# Fitting a Nanobody to a Peptidylprolyl Isomerase

A surface that mixes aromatic rings, acidic side chains and exposed backbone asks a binder to cover nonpolar groups without stranding polar ones. Here that surface belongs to a peptidylprolyl isomerase from Campylobacterales, and the binder is a nanobody. All structures and outcomes are computed, with no affinity measurements behind them.

Target: MTRIKKNTLVVLNIILKNDKGDIIVDKEELTYLHGGYNQIFPKLEQKLENKAIGDVFELILTPAEAFGEIDDSLIVKELLENLPKEISIGLELDGENGMIYIVENIEQEYAILNANHELAGITLLASGEILEVKHLSDKVVKELLKEEKH

Starting nanobody: DVQLVESGGGLVQPGGSLRLSCAASGRPVSTLTTGWFRQAPGKAREFVVAITWNGGTLDAVSLEGRFTISRDNAKNTVYLQINSLRPEDTAVYYCASFRFGLGRNPYREDDYDYWGQGTLVTVSS

In silico complex, binder last:
């Protein structure tokens, strides 16, 4: 039985939900090279070590283990009088610092603008199944890391 | 929506060191995977090193750890430190990035959405 180790090519499906149960990623198929190549969340990679085809997984990822903590310096309150007249939640705006901000909320006199990753600060519930597992030689891994598309 | 501008290239002697900069705009570098690629004359473009959105680093094994990537979020800039320069390091160096997405391969140039125009490093022989 082939098990996930360093230099194993792994195909899996994954479901990501927030802590309210809303689906963020719905049963997406992923292919990654196992072995510390940073192609998936490190905690997920650790969880998959020694698993085999047909095995299932489930884990909780904190924001730091997933898309990151919220950086408060990337959240800005801006007066509505300084913004385009017709703004809406989800609109992209260019900031003075060259950053792209998303209108997150519109209040009576202000809008909240956010340049964080859209999933920053979110605890993730990850689950899925191992679909394929294939050990690769060091030679094949070198070739894969230079040329192969995924 | 992301723009990358490399700088810091130039002529150096063998054994020297050089630091390249990749200034980003549009999105914070803390939300991007940023990689360095290089293309020597007459050769295909090849992966050098990357820093992922969560701060993990990856490098090409064949470069023997002579290339170090770092990130300064306050300046929205990614750096490539090149040490112990050799004539074979002569190439145009490109900064590239993509937003985090599961299943993206940081070693593959085709997985990168945004590219700088490159900066030339020449190591005298």
């Amino acid at each position: 039985m082939t098990r996930i180790k360093k230099n194993t090519l792994v195909v899996l499906n994954i479901i990501l939900k927030n802590d309210k149960g809303d689906i963020i990623v719905d049963k997406e198929e992923l292919t990654y090279l196992h072995g510390g190549y940073n192609q998936i969340f490190p905690k997920l990679e650790q969880k998959l070590e020694n698993k085999a085809i047909g095995d299932v997984f489930e884990l909780i990822l904190t924001p730091a283990e997933a898309f990151g903590e919220i950086d408060d310096s990337l959240i800005v309150k801006e007066l509505l009088e300084n913004l385009p007249k017709e703004i809406s939640i989800g609109l992209e705006l260019d900031g003075e610092n060259g950053m792209i901000y998303i209108v997150e909320n519109i209040e009576q006199e202000y809008a909240i603008l956010n340049a964080n990753h859209e999933l920053a600060g979110i605890t993730l519930l990850a689950s899925g199944e191992i679909l394929e597992v294939k050990h690769l030689s060091d030679k094949v891994v070198k070739e894969l890391l230079k040329e192969e598309k995924h | 929506d992301v723009q990358l501008v490399e700088s810091g290239g130039g002529l150096v002697q063998p054994g020297g060191s050089l630091r390249l900069s990749c200034a980003a705009s549009g999105r914070p570098v803390s939300t991007l995977t940023t990689g360095w690629f290089r293309q020597a004359p007459g050769k295909a473009r090849e992966f050098v090193v990357a820093i992922t959105w969560n701060g993990g680093t990856l490098d090409a094994v064949s470069l023997e750890g002579r290339f170090t990537i770092s990130r300064d979020n306050a300046k929205n800039t990614v750096y490539l430190q090149i040490n112990s320069l050799r004539p074979e390091d002569t190439a145009v160096y490109y900064c590239a990035s993509f937003r985090f997405g599961l299943g993206r391969n940081p070693y593959r140039e085709d997985d990168y959405d945004y590219w700088g125009q490159g900066t030339l490093v020449t190591v005298s022989s």

Numbering is sequential along each chain, not by an antibody scheme. Every change is to the binder, and each design is compared with its parent, the best so far.

## 1. Phe100→Val

Phe100, in the third binding loop (CDR3), rests against target Phe41 and Phe67. The predicted effect of Phe100→Val is to strengthen binding. Valine keeps target Phe67 and trades Phe41 for His117, suggesting that a compact branched group fits better here. This design becomes the parent.

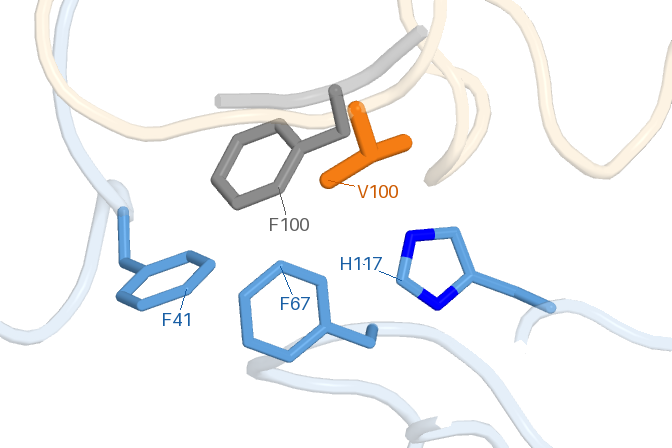
Phe100→Val, with the old side chain gray, the new one orange, and target Phe41, Phe67 and His117 blue. In every panel, a dashed line is a polar contact in that particular model; the text goes by what most predictions agree on, which may be fewer bonds.

## 2. Pro106→Tyr and Arg108→Asp

In CDR3, Pro106 meets target Asn38, while Arg108 grazes target Leu144 and Leu145. The double variant's modelled grip is far looser, and the parent stays. No reliable pose emerges; losing proline's rigidity or reversing the charge could be responsible.

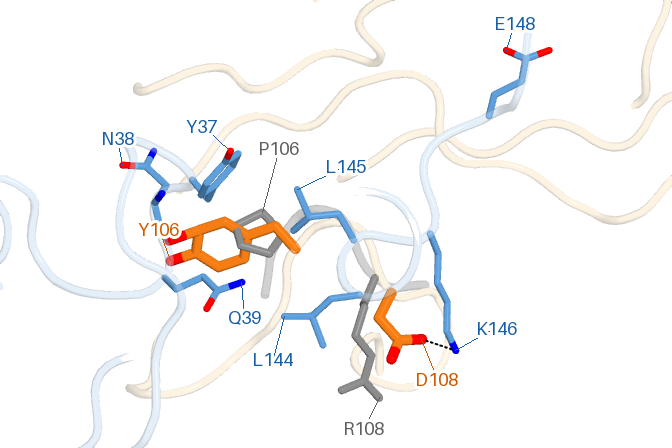
Pro106→Tyr and Arg108→Asp near target Asn38, Leu144 and Leu145.

## 3. Arg108→Leu

Arg108 now changes alone, beside those same target leucines. The model estimates that binding is about unchanged, so the parent stays. Leucine finds no lasting contact, which suggests a peripheral position whose positive charge is dispensable.

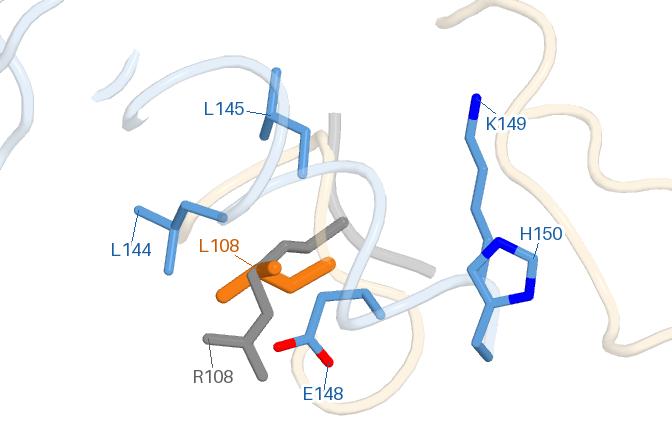
Arg108→Leu near target Leu144, Leu145 and Glu148.

## 4. Thr52→Tyr

Thr52, in CDR2, sits against target Asn38 and hydrogen-bonds to it. The tyrosine variant is predicted to lose much affinity and is dropped. Its placement is uncertain, but the ring is probably too large for threonine's space.

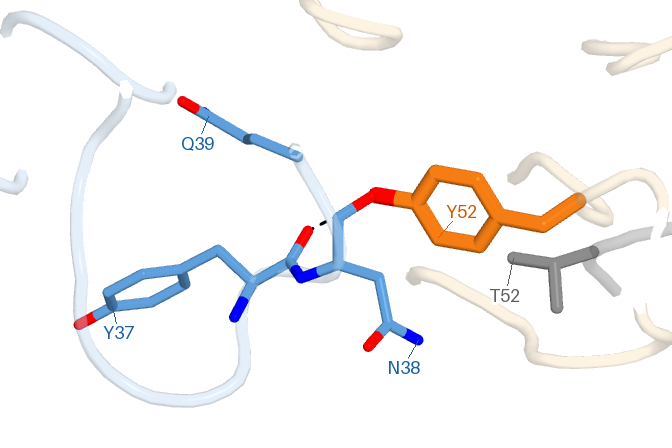
Thr52→Tyr beside target Tyr37, Asn38 and Gln39.

## 5. Gly103→Tyr

Gly103, in CDR3, only brushes target Thr31 and Gln39. With tyrosine present, the binder's hold is expected to tighten greatly. The ring lies against target Tyr32 and Gln39, and binder Leu102 now reaches target Ile14, Leu16 and Val25. The added burial apparently outweighs the loss of binder Thr52's hydrogen bond. This design becomes the parent.

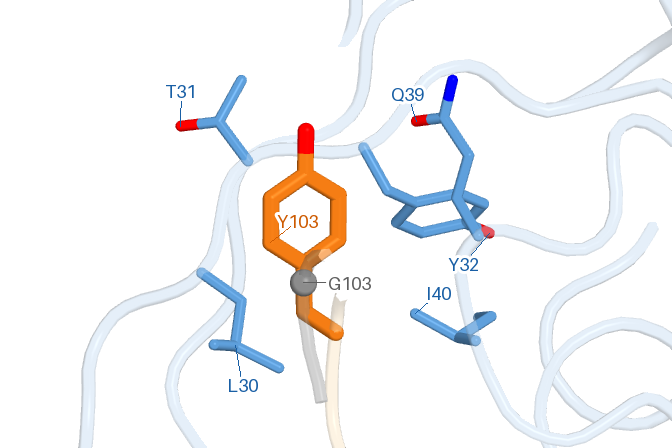
Gly103→Tyr beside target Thr31, Tyr32 and Gln39.

## 6. Leu102→His

Leu102, in CDR3, nestles among target Ile14, Leu16, Val25, Leu30 and Phe41. The histidine variant is predicted to bind far more weakly than the parent, which stays. No dependable pose explains this, though the loop may here be unable to satisfy a polar ring among nonpolar neighbors.

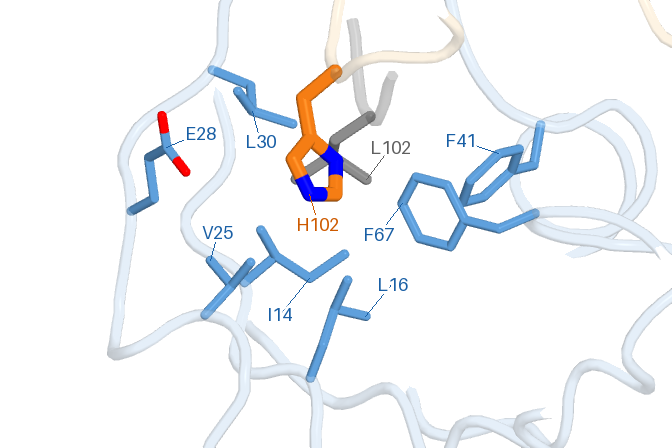
Leu102→His laid onto the parent's pose, near target Leu16, Val25, Glu28 and Phe41.

## 7. Tyr103→Leu

Tyr103 contacts target Tyr32 and Gln39. What leucine does to computed binding is leave it about as is. It keeps both partners and adds target Leu30 and Thr31, while binder Trp53 exchanges packing on target Ala66 for a hydrogen bond to its backbone. Aromaticity seems unnecessary at 103 in this parent, which is retained.

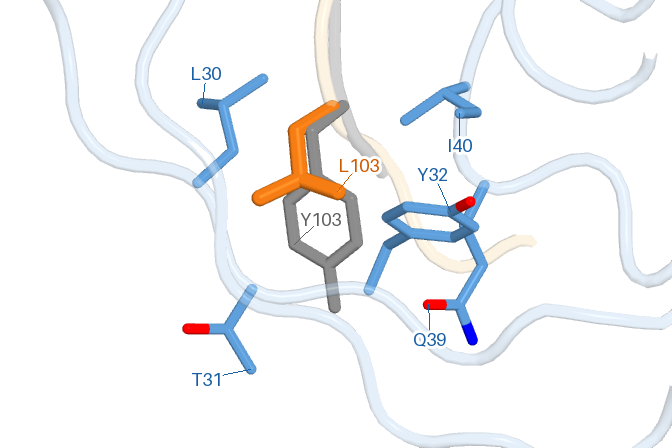
Tyr103→Leu beside target Leu30, Thr31, Tyr32 and Gln39.

## 8. Arg27→Tyr and Leu102→His

Arg27, in CDR1, lightly touches target Met99, and Leu102 occupies its nonpolar patch. With both changes, the predicted grip is far tighter, and this design becomes the parent.

Tyr27 settles on target Ile100. His102 keeps target Leu16, Val25 and Phe41 and hydrogen-bonds to target Glu28. Binder Asp1 gains a backbone hydrogen bond to target Asp94, binder Arg99 meets target His117, and binder Tyr103 shifts from target Tyr32 and Gln39 to Leu30.

Histidine alone fares badly in design 6, so its effect depends on context. Tyr27 may favor a seating that gives histidine a polar partner, but it is never tested alone.

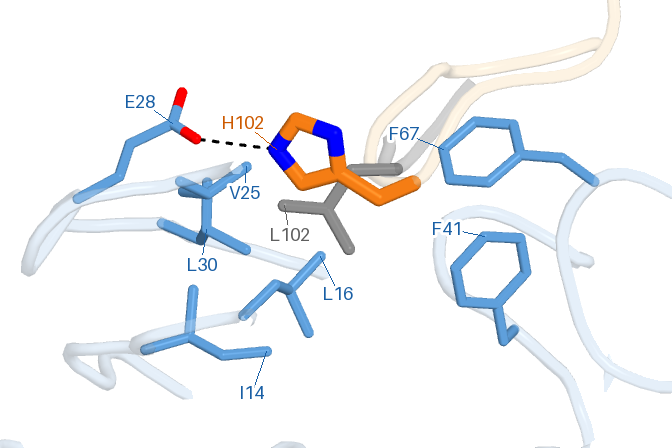
Leu102→His among target Leu16, Val25, Glu28 and Phe41.

## 9. Arg104→Leu

Arg104, in CDR3, shares a backbone hydrogen bond with target Gln39. The model estimates that leucine sharply diminishes binding, so arginine stays. Leu104 merely skims target Asn38 and Gln39, and both that bond and binder Asp1's disappear. New contacts from binder Leu58 and Asn105 do not compensate. The arginine side chain may help position the loop's backbone.

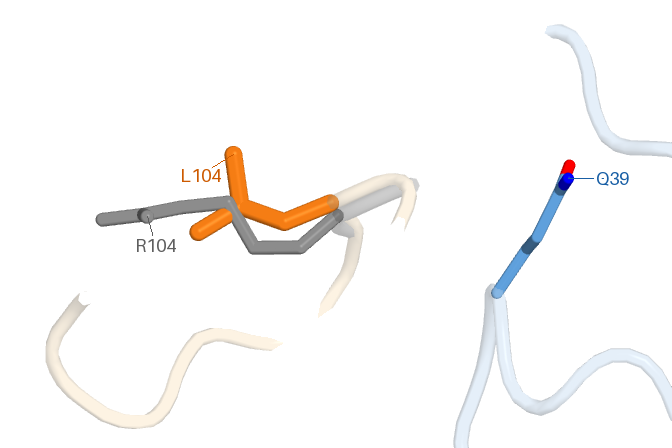
Arg104→Leu beside target Gln39.

## 10. Gly26→Asp

Gly26, in CDR1, pairs its backbone with those of target Gly98 and Ile100. The aspartate variant is expected to lose affinity heavily and is discarded. No clear pose results. A side chain may disturb the pairing, and its charge may repel target Asp94.

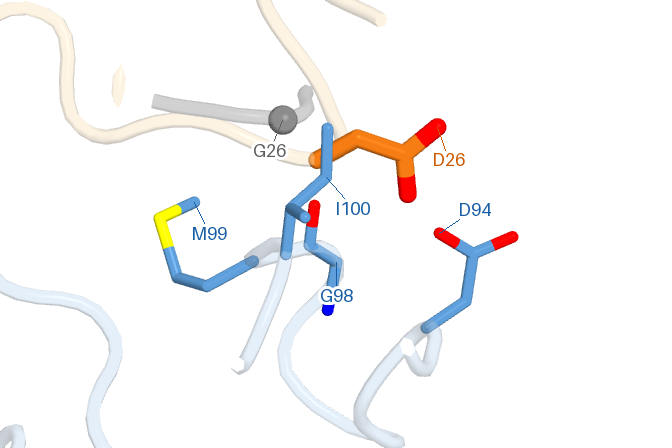
Gly26→Asp laid onto the parent's pose, near target Asp94, Gly98 and Ile100.

## 11. Leu58→Pro

Leu58, in CDR2, has only glancing contact with target Gly36, Tyr37 and Asn38. With proline present, the modelled hold loosens greatly, and the parent stays. Proline still grazes target Asn38, and binder Asn105 gains a hydrogen bond to target Gln39. These contacts do not explain the loss; proline may distort the backbone.

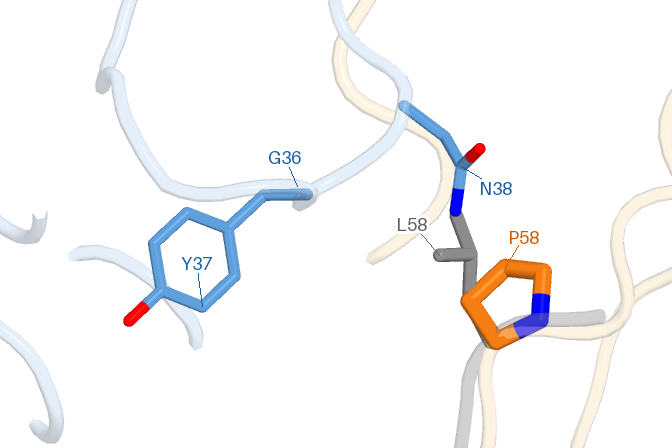
Leu58→Pro near target Gly36, Tyr37 and Asn38.

## 12. Tyr103→Gly

Tyr103 now covers target Leu30 and Thr31 and hydrogen-bonds to the latter's backbone. The glycine variant is predicted to show far weaker binding than the parent and is set aside. It cannot be placed reliably, plausibly because glycine removes those contacts and frees the loop.

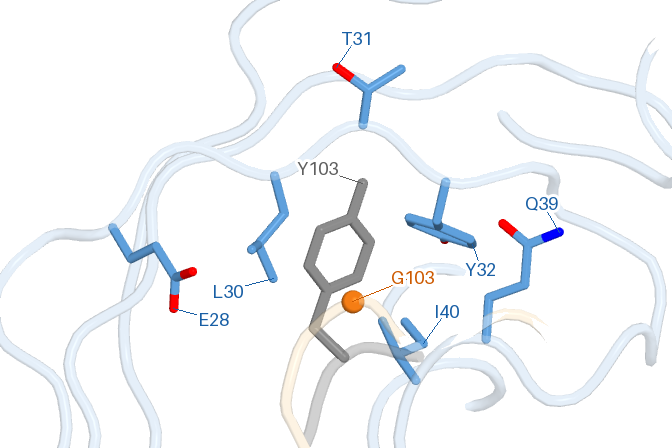
Tyr103→Gly laid onto the parent's pose, near target Leu30 and Thr31.

## 13. Leu58→Tyr

Leu58 borders the target loop from Gly36 to Asn38. The computed effect of tyrosine is to weaken binding severely, so leucine stays. There is no trustworthy pose. Together with the proline result, this suggests that local shape matters more than leucine's light contacts imply.

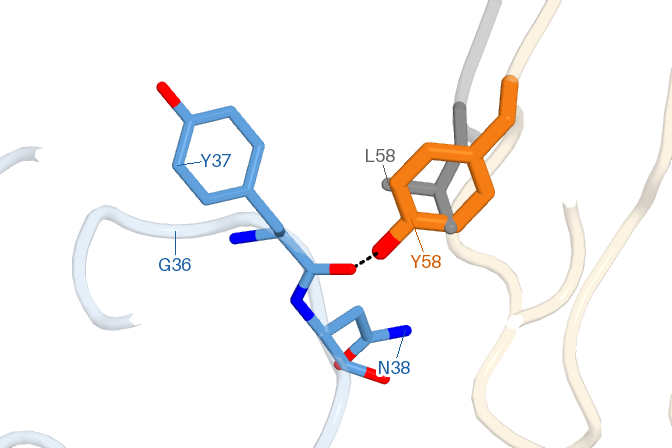
Leu58→Tyr near target Gly36, Tyr37 and Asn38.

## 14. Pro106→Gly and Tyr107→Lys

Pro106 meets target Asn38, and its CDR3 neighbor Tyr107 spans target Tyr37 and Leu145. This variant's predicted grip is far looser, and neither change is kept. With no settled pose, added flexibility and lost aromatic packing are both plausible causes.

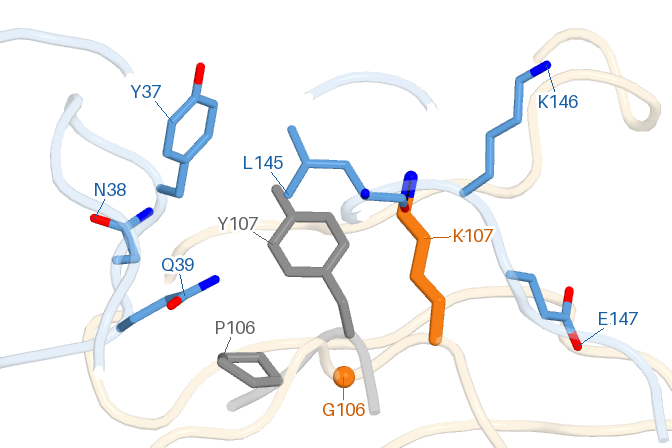
Pro106→Gly and Tyr107→Lys near target Tyr37, Asn38 and Leu145.

## 15. Trp53→Leu and Leu58→Ile

In CDR2, Trp53 lies across target Phe41, Ala64, Glu65 and Ala66, while Leu58 skirts target Gly36 to Asn38. The model estimates greatly diminished binding, and the parent stays. The pose is unresolved. Leucine probably cannot cover tryptophan's footprint, although the change at 58 may also contribute.

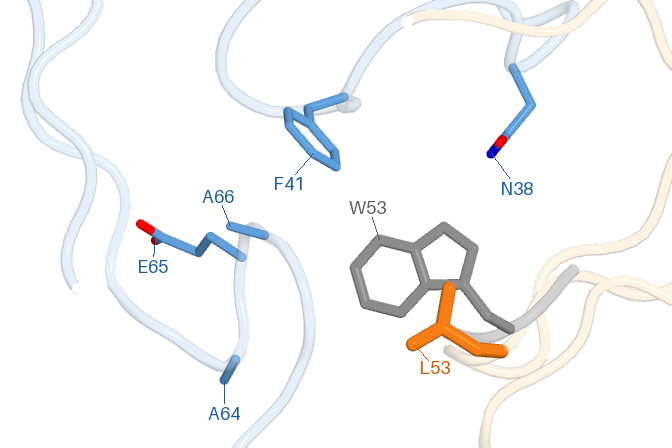
Trp53→Leu laid onto the parent's pose, near target Phe41, Ala64, Glu65 and Ala66.

## 16. Tyr103→Lys

Tyr103 lies along the target strand at Leu30 and Thr31. The lysine variant is predicted to lose much of the parent's affinity and is dropped. It has no convincing pose; a flexible, charged chain presumably replaces the ring poorly.

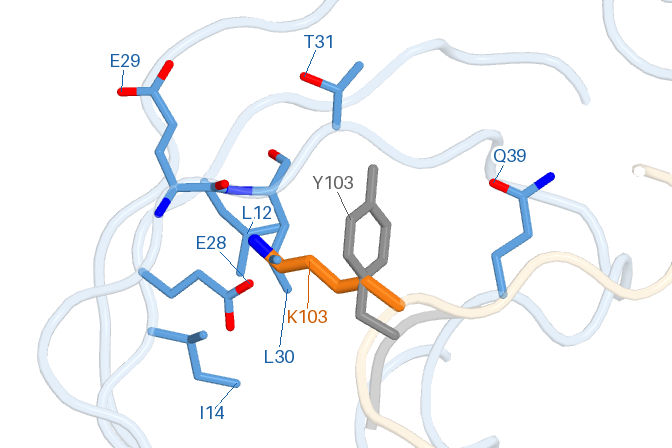
Tyr103→Lys laid onto the parent's pose, near target Glu28, Leu30 and Thr31.

## 17. Tyr103→Ile

Tyr103 offers both packing and a hydrogen bond to target Thr31. With isoleucine present, the hold is expected to loosen greatly, so tyrosine stays. No firm pose is found. Leucine is tolerated in design 7, but that parent lacks this hydrogen bond. The bond may now matter, or isoleucine's branching may fit poorly.

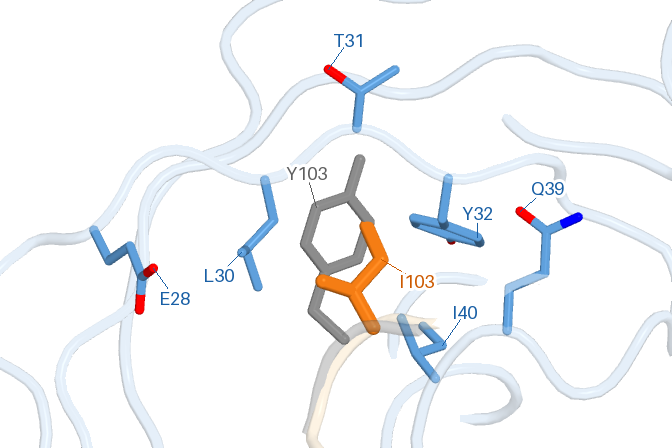
Tyr103→Ile near target Leu30, Thr31 and Tyr32.

## What this target asks of a binder

The best overall is design 8, which carries Arg27→Tyr, Phe100→Val, Leu102→His and Gly103→Tyr. It is predicted to bind far better than the starting nanobody, through a confidently modelled interface.

Final nanobody: DVQLVESGGGLVQPGGSLRLSCAASGYPVSTLTTGWFRQAPGKAREFVVAITWNGGTLDAVSLEGRFTISRDNAKNTVYLQINSLRPEDTAVYYCASFRVGHYRNPYREDDYDYWGQGTLVTVSS

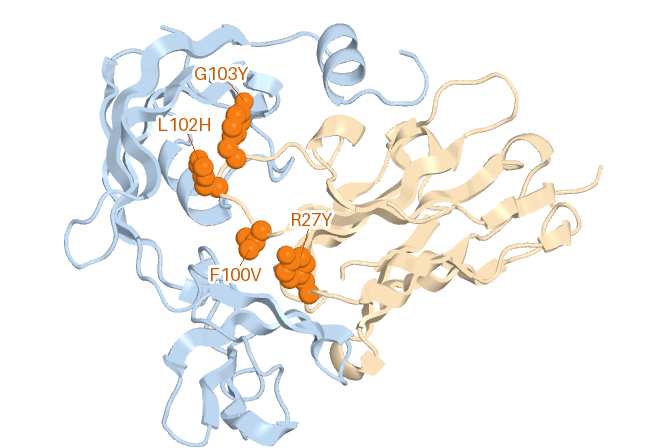
The final complex, with the target pale blue, the binder pale orange and the changed side chains as orange spheres.

In CDR3, the predictions favor a compact nonpolar residue at 100 against target Phe67 and His117, and tyrosine at 103 along target Leu30 and Thr31. Histidine at 102, reaching target Glu28, is favored only alongside Tyr27, which covers target Ile100.

They also favor preserving the backbone hydrogen bonds of binder Gly26 and Arg104, a small residue at 52 and leucine at 58. Binder Trp53, Pro106 and Tyr107 appear worth keeping, though that evidence comes from paired changes. The salt bridge from binder Arg99 to target Glu118 is untested, while position 108 tolerates leucine.

The predictions disfavor aspartate at 26, aromatic bulk at 52 or 58, proline at 58, leucine at 104, and replacing Tyr103 with glycine, lysine or isoleucine once it bonds to the target's backbone.